Client: My starting design is a 67-residue minibinder against the small subunit of bacterial acetolactate synthase.

Target: MKEEYILTVYSENHIGLLTRITNVFTRRKTNIDSLTVSESALQGVFKFTIVVHCTDAMAKKLVSQIEKQIDVLKAFYHTNDEMIFQEIALYKVPIEPIYESDKIEQIVRRAGARILEITKDYVVIEKTGHKEDTQALFEELNEFKVMQFIRSGRVALMRDPIERLSEFLKERDAFLTSLD

Starting design: MYPLTLEVDGEIVSVKAEDRDELEEILKELLKNAKSVALTPESNDELEELAKILDDLPGITIHFRRR

Predicted starting complex, target first:
């Protein structure tokens, strides 16, 4: 049974690792729906958040293969209800409809979105939420012919109050000694 | 395969390139001082191509979102 999984990967460096990680998914013929990489709360440790649609068995295999990559400290996979997550979307809409009615303002307010910028030619709207929410807002705004639409990758946190990486790092000391 | 719409540090940017070498030059220049970028590849192949271009950019937050 296929389901949406969030894979979390921690590494010491993302340079060169981005290509190696994405190749794992290509070899397994698993589409990456979203990938975000940034420095984590732990200095010198980078965090990848990767969204896929696959079986539990495949998610387990992907994590195992990712953990074999050089510079990867640890990888995890979780279902959506084990995680807190969001994405951000930006919408560029022509200015003319703003002059003609308050429909766009009403849509923005109802959707819990906000206006970031107004220029003589367009308005930029921002929405934070789940993919269904950002897509629904796009559908509503496209009545006015959205000029540009873009989404971030997903950002996600585990619901567990304890950072699992910190526990892993204590165990890693033995592993790194074997490499040094 | 370019025009490409991306977000750089909160700003929507459109890039037009005739081939991959030109796209790589434009992206590396555009992003050399950037803190974040979001890109919307249509396939894993396009994602891998963009990943190769971005692989050398230290310290930048990268978002790939499948269209």
């Amino acid at each position: 049974m296929k389901e949406e999984y969030i894979l979390t990967v921690y590494s010491e460096n993302h340079i060169g690792l981005l290509t190696r990680i994405t190749n794992v998914f290509t070899r397994r013929k698993t589409n990456i729906d979203s990938l975000t990489v940034s420095e984590s709360a732990l200095q010198g440790v980078f965090k990848f958040t990767i969204v896929v649609h696959c079986t539990d068995a495949m998610a387990k295999k992907l994590v195992s293969q990712i953990e074999k990559q050089i510079d990867v400290l640890k990888a995890f996979y979780h279902t959506n209800d084990e995680m807190i997550f969001q994405e951000i979307a930006l919408y560029k809409v022509p200015i003319e409809p703003i002059y003609e009615s308050d429909k766009i303002e009403q849509i923005v307010r109802r959707a819990g979105a906000r206006i970031l910028e107004i220029t003589k030619d367009y308005v930029v709207i921002e929405k934070t939420g789940h993919k269904e929410d950002t897509q629904a807002l796009f559908e509503e705004l496209n009545e006015f012919k959205v000029m540009q639409f873009i989404r971030s990758g997903r950002v996600a946190l585990m619901r567990d109050p304890i950072e699992r990486l910190s526990e892993f790092l204590k165990e890693r000391d033995a592993f790194l000694t074997s490499l040094d | 395969m370019y025009p490409l719409t991306l977000e750089v540090d909160g700003e929507i940017v459109s890039v037009k390139a005739e081939d991959r070498d030109e796209l790589e030059e434009i992206l590396k220049e555009l992003l050399k001082n950037a803190k974040s970028v979001a890109l919307t590849p249509e396939s894993n192949d396009e994602l891998e191509e963009l990943a190769k271009i971005l692989d050398d950019l230290p310290g930048i937050t990268i978002h790939f979102r499948r269209r």

How does it sit?

Consultant: Its fourth strand pairs with a target strand, with binder I62, F64 and the loop residue R66 making backbone hydrogen bonds to target V37, L35 and D33. On one side, the binder's second helix brings N44, L47, A51 and D55 against target residues including L18, T19 and I32. On the other, binder E7, I12 and T40 gather around target I150. All structures and binding changes here come from computation, with nothing measured.

Client: True or false: R67N would boost the binder's affinity for the target.

Consultant: False; predicted affinity goes down. Binder R67, at the end of the chain, has no stable target contact. Asparagine adds a hydrogen bond to target R151, and binder R65 gains contacts too, so the contacts don't explain the decline. The starting design remains the running best.

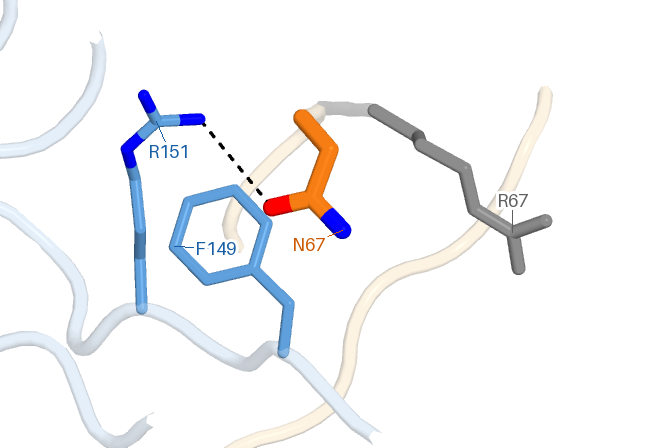
R67N beside target F149 and R151, with the old side chain gray, the new one orange and target residues blue. In every panel, a dashed line is a polar contact in that particular model; the text counts only contacts that most of the models share.

Client: What is the expected affinity change for the E7I design?

Consultant: An increase. In the binder's first strand, glutamate rests against target I150, while isoleucine reaches both I150 and L90. A branched hydrocarbon probably suits this nonpolar patch better than a charged group does. E7I is carried forward into the running best.

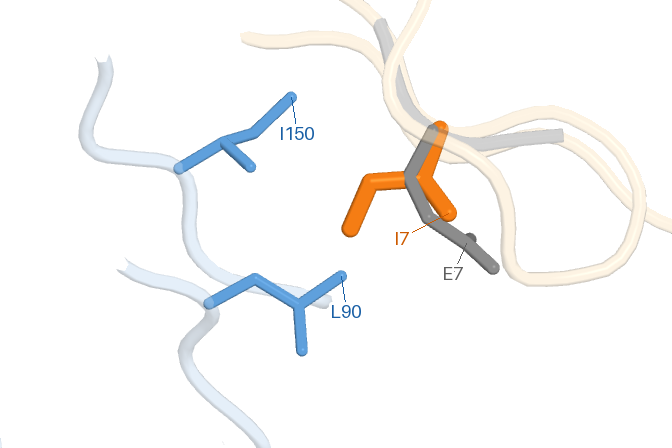
E7I beside target L90 and I150.

Client: Is the interaction with the target likely to be reinforced by R66N?

Consultant: No, likely badly undermined. Binder R66 lies against target N31 and D33 and pairs with the D33 backbone. With asparagine, no reliable binding arrangement emerges. Either residue could make the backbone bond, so the long arginine side chain may help position this loop.

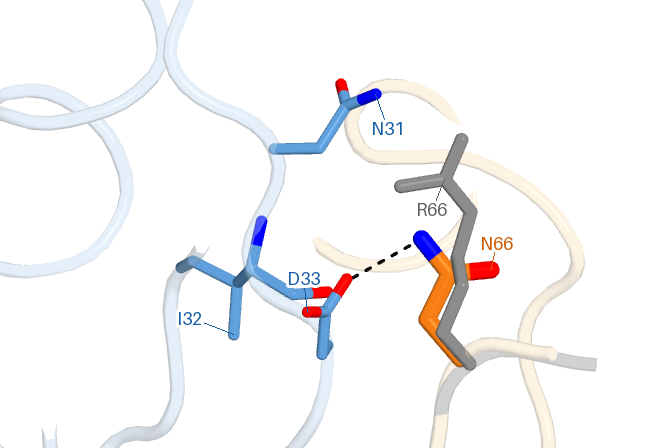
R66N near target N31, I32 and D33.

Client: True or false: R65D would raise affinity.

Consultant: False; predicted affinity falls sharply. Binder R65, on the fourth strand, forms a salt bridge with target E87 and leans on target S152 and R151, despite the latter's like charge. The aspartate design cannot be placed with confidence, perhaps because an acid is unwelcome near E87.

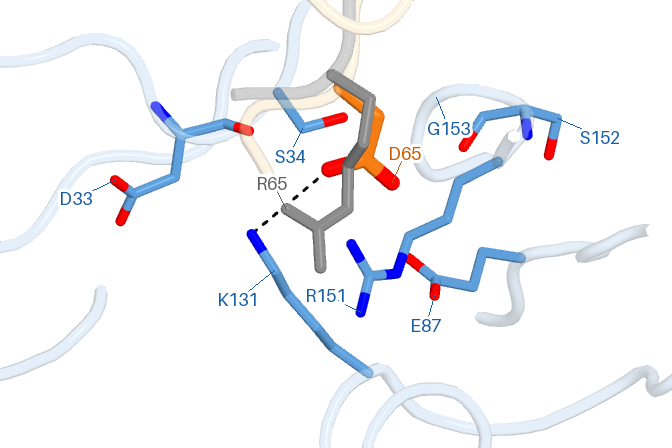
R65D among target E87, K131, R151 and S152.

Client: What change is expected for R65E?

Consultant: A large decrease. Glutamate finds a salt bridge with target K131 and a hydrogen bond to target S34, but sits close to the negative E87. Binder I12 also loses target I150. The new partners apparently cannot make up for trading attraction to E87 for repulsion.

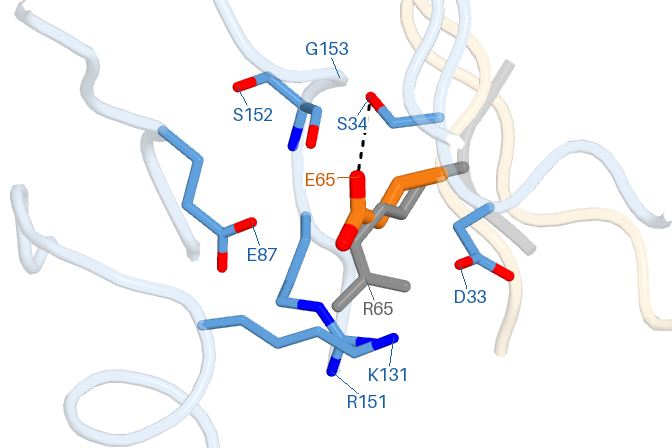
R65E among target S34, E87, K131 and R151.

Client: Is F64I likely to reinforce the interaction?

Consultant: No, it likely weakens it greatly. Binder F64 reaches from the fourth strand to both L35 on the target's strand and L18 on its helix. Isoleucine keeps the backbone bond and packing with L35 but loses L18. The larger aromatic ring seems needed to span this hydrophobic gap.

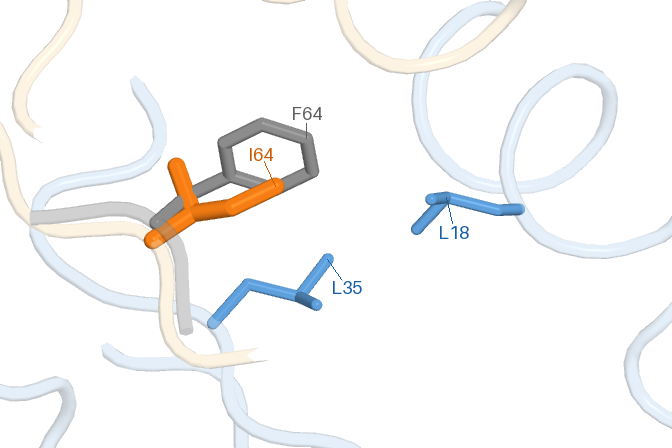
F64I beside target L18 and L35.

Client: True or false: N44D with T61S would boost affinity.

Consultant: False; modelled affinity drops steeply. Binder N44, on the second helix, hydrogen-bonds to the backbone of target T30 and I32, whereas aspartate only grazes target N31. Binder position 61 keeps its contact with target S38. Losing the amide's hydrogen-bond donor is a plausible cause, though the mutations aren't separated.

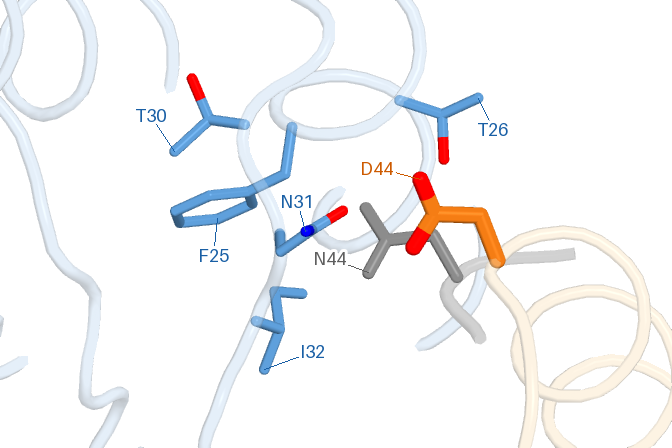
N44D near target T30, N31 and I32.

Client: What is the expected affinity change for A38F with R65Y?

Consultant: A large decrease. On the binder's third strand, phenylalanine presses against target I150, R151 and S152, which alanine hardly reaches. Tyrosine hydrogen-bonds to target R151 but gives up the E87 salt bridge. Binder I7 and I12 both lose target L90, so the added bulk may also disturb the nonpolar patch.

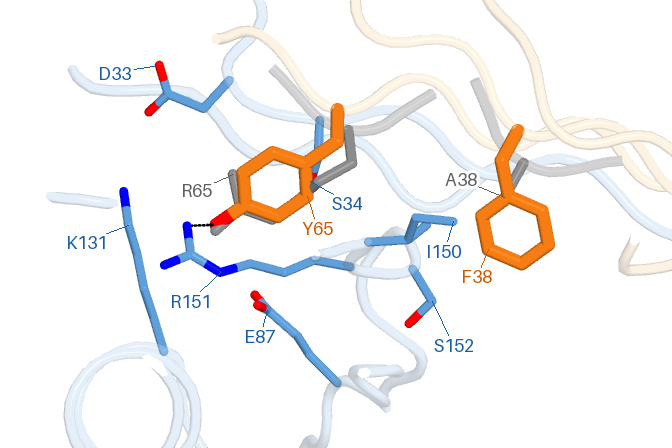
A38F and R65Y among target S34, E87, I150 and R151.

Client: Are T61E and R65E together likely to strengthen the interaction?

Consultant: No, they likely weaken it. Binder position 61 still touches target S38, and E65 again pairs with target K131 while facing the like charge of E87. The setback is smaller than with R65E alone, which suggests T61E softens it, though the contacts don't clearly show how.

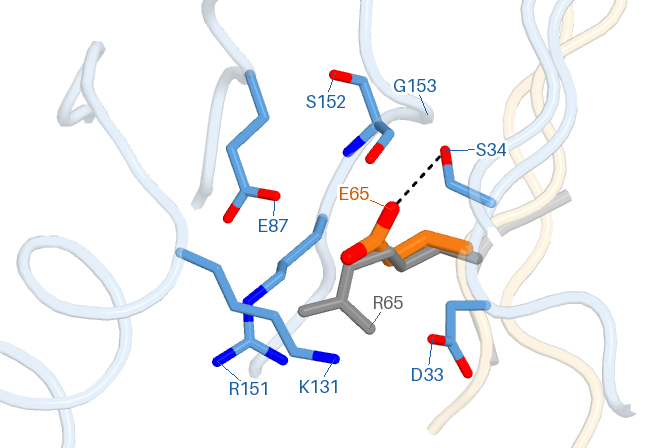
R65E near target S34, E87, K131 and S152.

Client: True or false: N44L with D55H would improve affinity.

Consultant: False; computed affinity is far lower. In the running best, both of these binder helix residues hydrogen-bond to the target's backbone, N44 at T30 and I32, and D55 at G16 and T19. The new design has no dependable pose. Leucine's side chain cannot make such bonds and histidine lacks aspartate's negative charge, so either could be responsible.

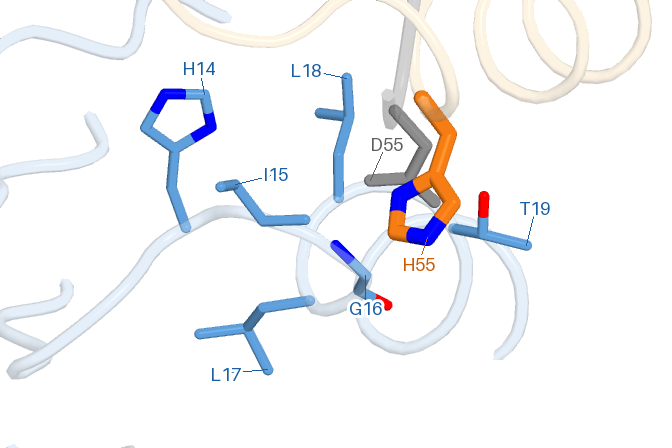
D55H laid onto the earlier design's pose, near target G16, L18 and T19.

Client: What should I expect from H63Y?

Consultant: A large decrease in predicted affinity. Binder H63, on the fourth strand, nestles among target T36, S152 and G153, hydrogen-bonding to T36 and the G153 backbone. With tyrosine, the binder's placement becomes uncertain. The site probably suits histidine's smaller ring and the position of its nitrogens.

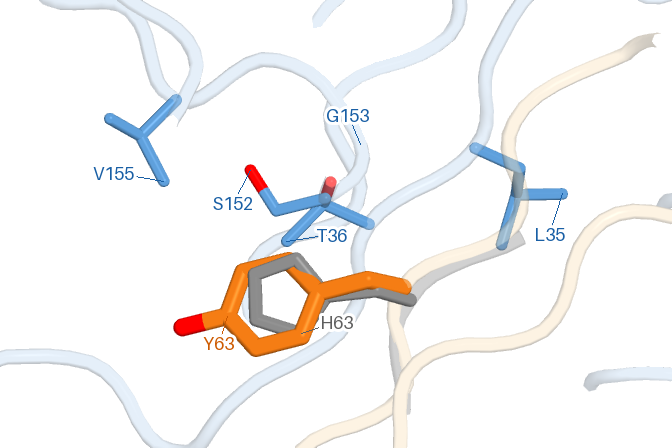
H63Y among target T36, S152 and G153.

Client: Is the interaction likely to be reinforced by D55S?

Consultant: No, likely severely undermined. Binder D55 hydrogen-bonds to the backbone of target G16 and T19 and to the T19 side chain, while serine merely brushes target I15, G16 and T19. A target helix begins here, and its exposed backbone NH groups should welcome a carboxylate. Short, neutral serine is presumably a poor substitute.

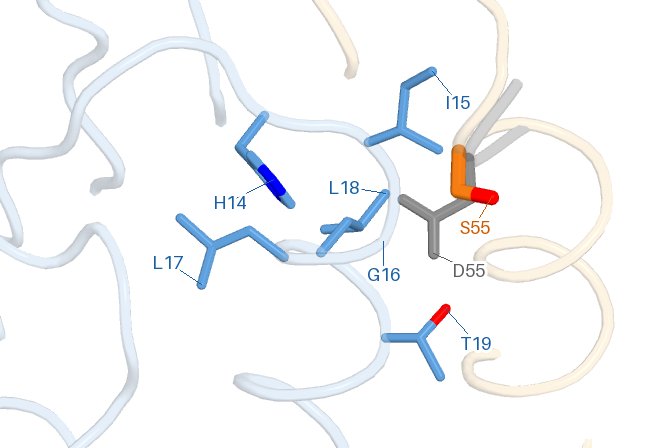
D55S near target I15, G16 and T19.

Client: True or false: A51E with L57M would boost affinity.

Consultant: False; predicted affinity falls a long way. Binder A51, on the second helix, sits against target L18, while binder L57, in a loop, only skims target H14. No trustworthy complex emerges for the pair. I suspect a larger, charged residue fits poorly against L18, but neither mutation is isolated.

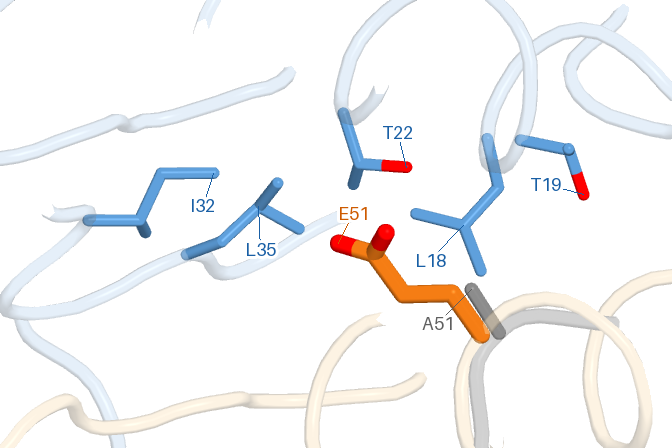
A51E laid onto the earlier design's pose, near target L18, T19 and T22.

Client: What is the expected affinity change for A38V with T40N?

Consultant: An increase. Valine turns alanine's glancing touch on target I150 into closer packing. In the nearby binder loop, asparagine keeps threonine's I150 contact and adds a hydrogen bond to the backbone of target R151. These gains seem to outweigh losses such as the bond from binder H63 to target T36, though neither mutation can take sole credit. Both join E7I in the running best.

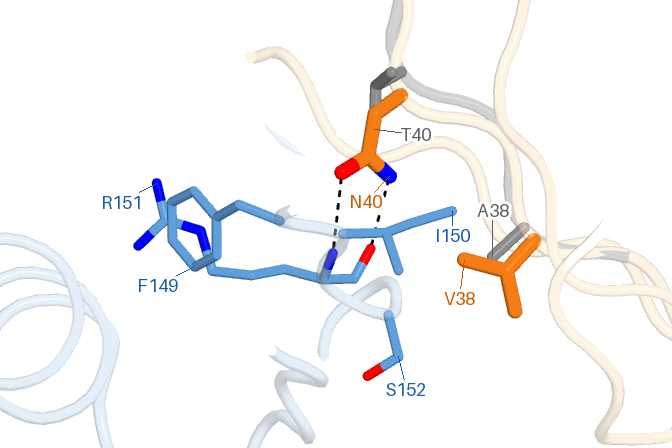
A38V and T40N beside target I150, R151 and S152.

Client: Is N40Y with K52E likely to reinforce the interaction?

Consultant: No, it is likely much weaker. Tyrosine retains asparagine's contacts with target I150 and R151, and E52 on the binder's helix meets target T19 more fully than lysine does. However, binder V38 loses target I150, binder I12 shifts from target L90 to I150, and binder N44 loses target N31. That rearrangement may be the cost.

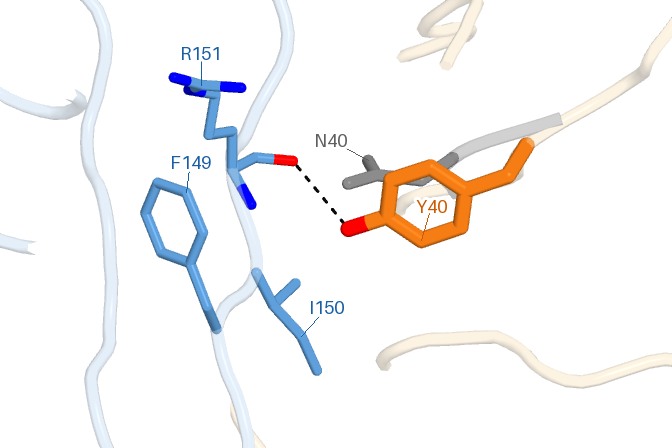
N40Y beside target F149, I150 and R151.

Client: True or false: A51R with D55M would increase affinity.

Consultant: False; modelled affinity plunges. There is no convincing pose to inspect. Arginine may crowd target L18 where alanine fits, and methionine cannot reproduce aspartate's hydrogen bonds to target G16, L18 and T19.

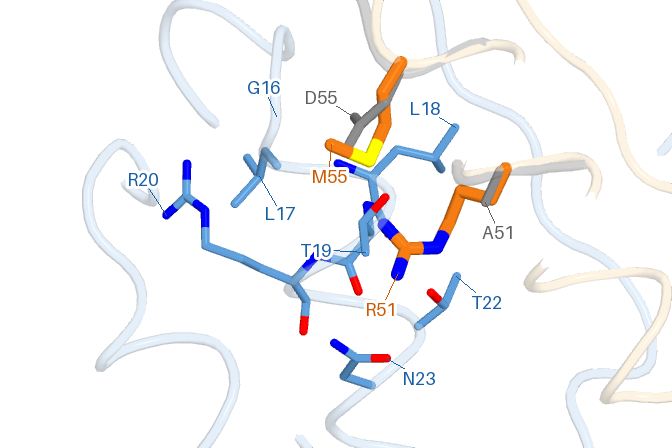
A51R and D55M laid onto the earlier design's pose, near target G16, L18 and T19.

Client: What change is expected for N40D with T61N?

Consultant: A large decrease. Binder D40 still touches target I150 but loses the hydrogen bond to the R151 backbone, while binder N61 keeps threonine's contact with target S38. Aspartate's lack of a side-chain donor may matter, although T61N could contribute.

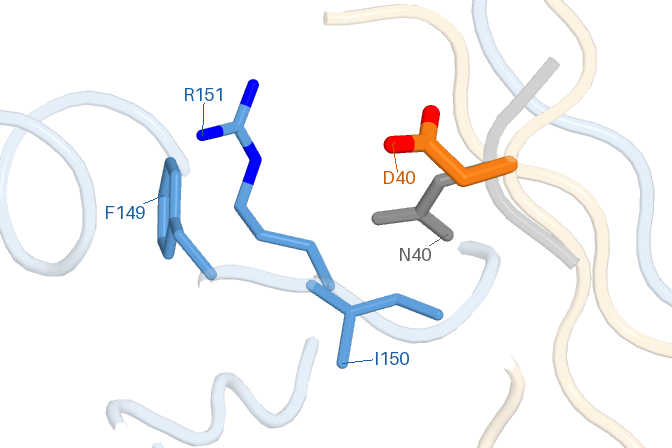
N40D beside target F149, I150 and R151.

Client: Which design is best overall?

Consultant: The one carrying E7I, A38V and T40N. It is predicted to bind far better than the start, with a confidently modelled interface.

Final design: MYPLTLIVDGEIVSVKAEDRDELEEILKELLKNAKSVVLNPESNDELEELAKILDDLPGITIHFRRR

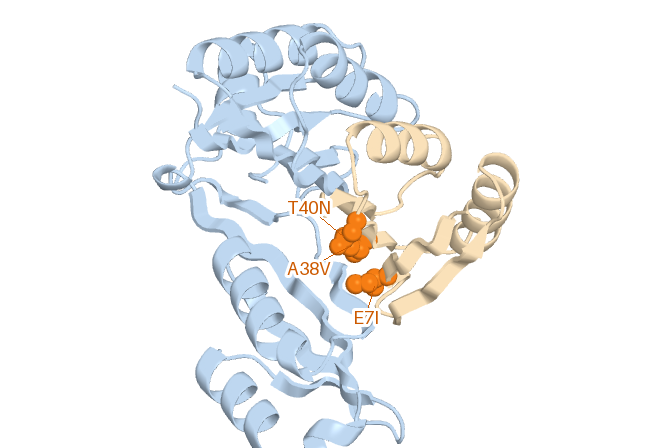
The whole final complex, with the target pale blue, the binder pale orange and the E7I, A38V and T40N side chains as orange spheres.

Client: So what does this target want from a binder?

Consultant: The predictions favor backbone pairing along the target strand from D33 to V37, supported by particular binder side chains: histidine at 63, phenylalanine at 64 spanning target L18 and L35, arginine at 65 facing target E87, and arginine at 66. On the binder's helix, they favor aspartate at 55 where the target helix begins. Asparagine at 44 and a small residue at 51 also look preferable, though that evidence comes from paired mutations.

The predicted gains lie around target L90 and I150, with branched nonpolar residues at binder positions 7 and 38 and an asparagine at 40 that reaches the target's backbone. The predictions argue against acids at binder position 65, a smaller side chain at 64, and losing the hydrogen bonds at 55. They also disfavor extra bulk at 63 and, less certainly, at 38, 40 and 51.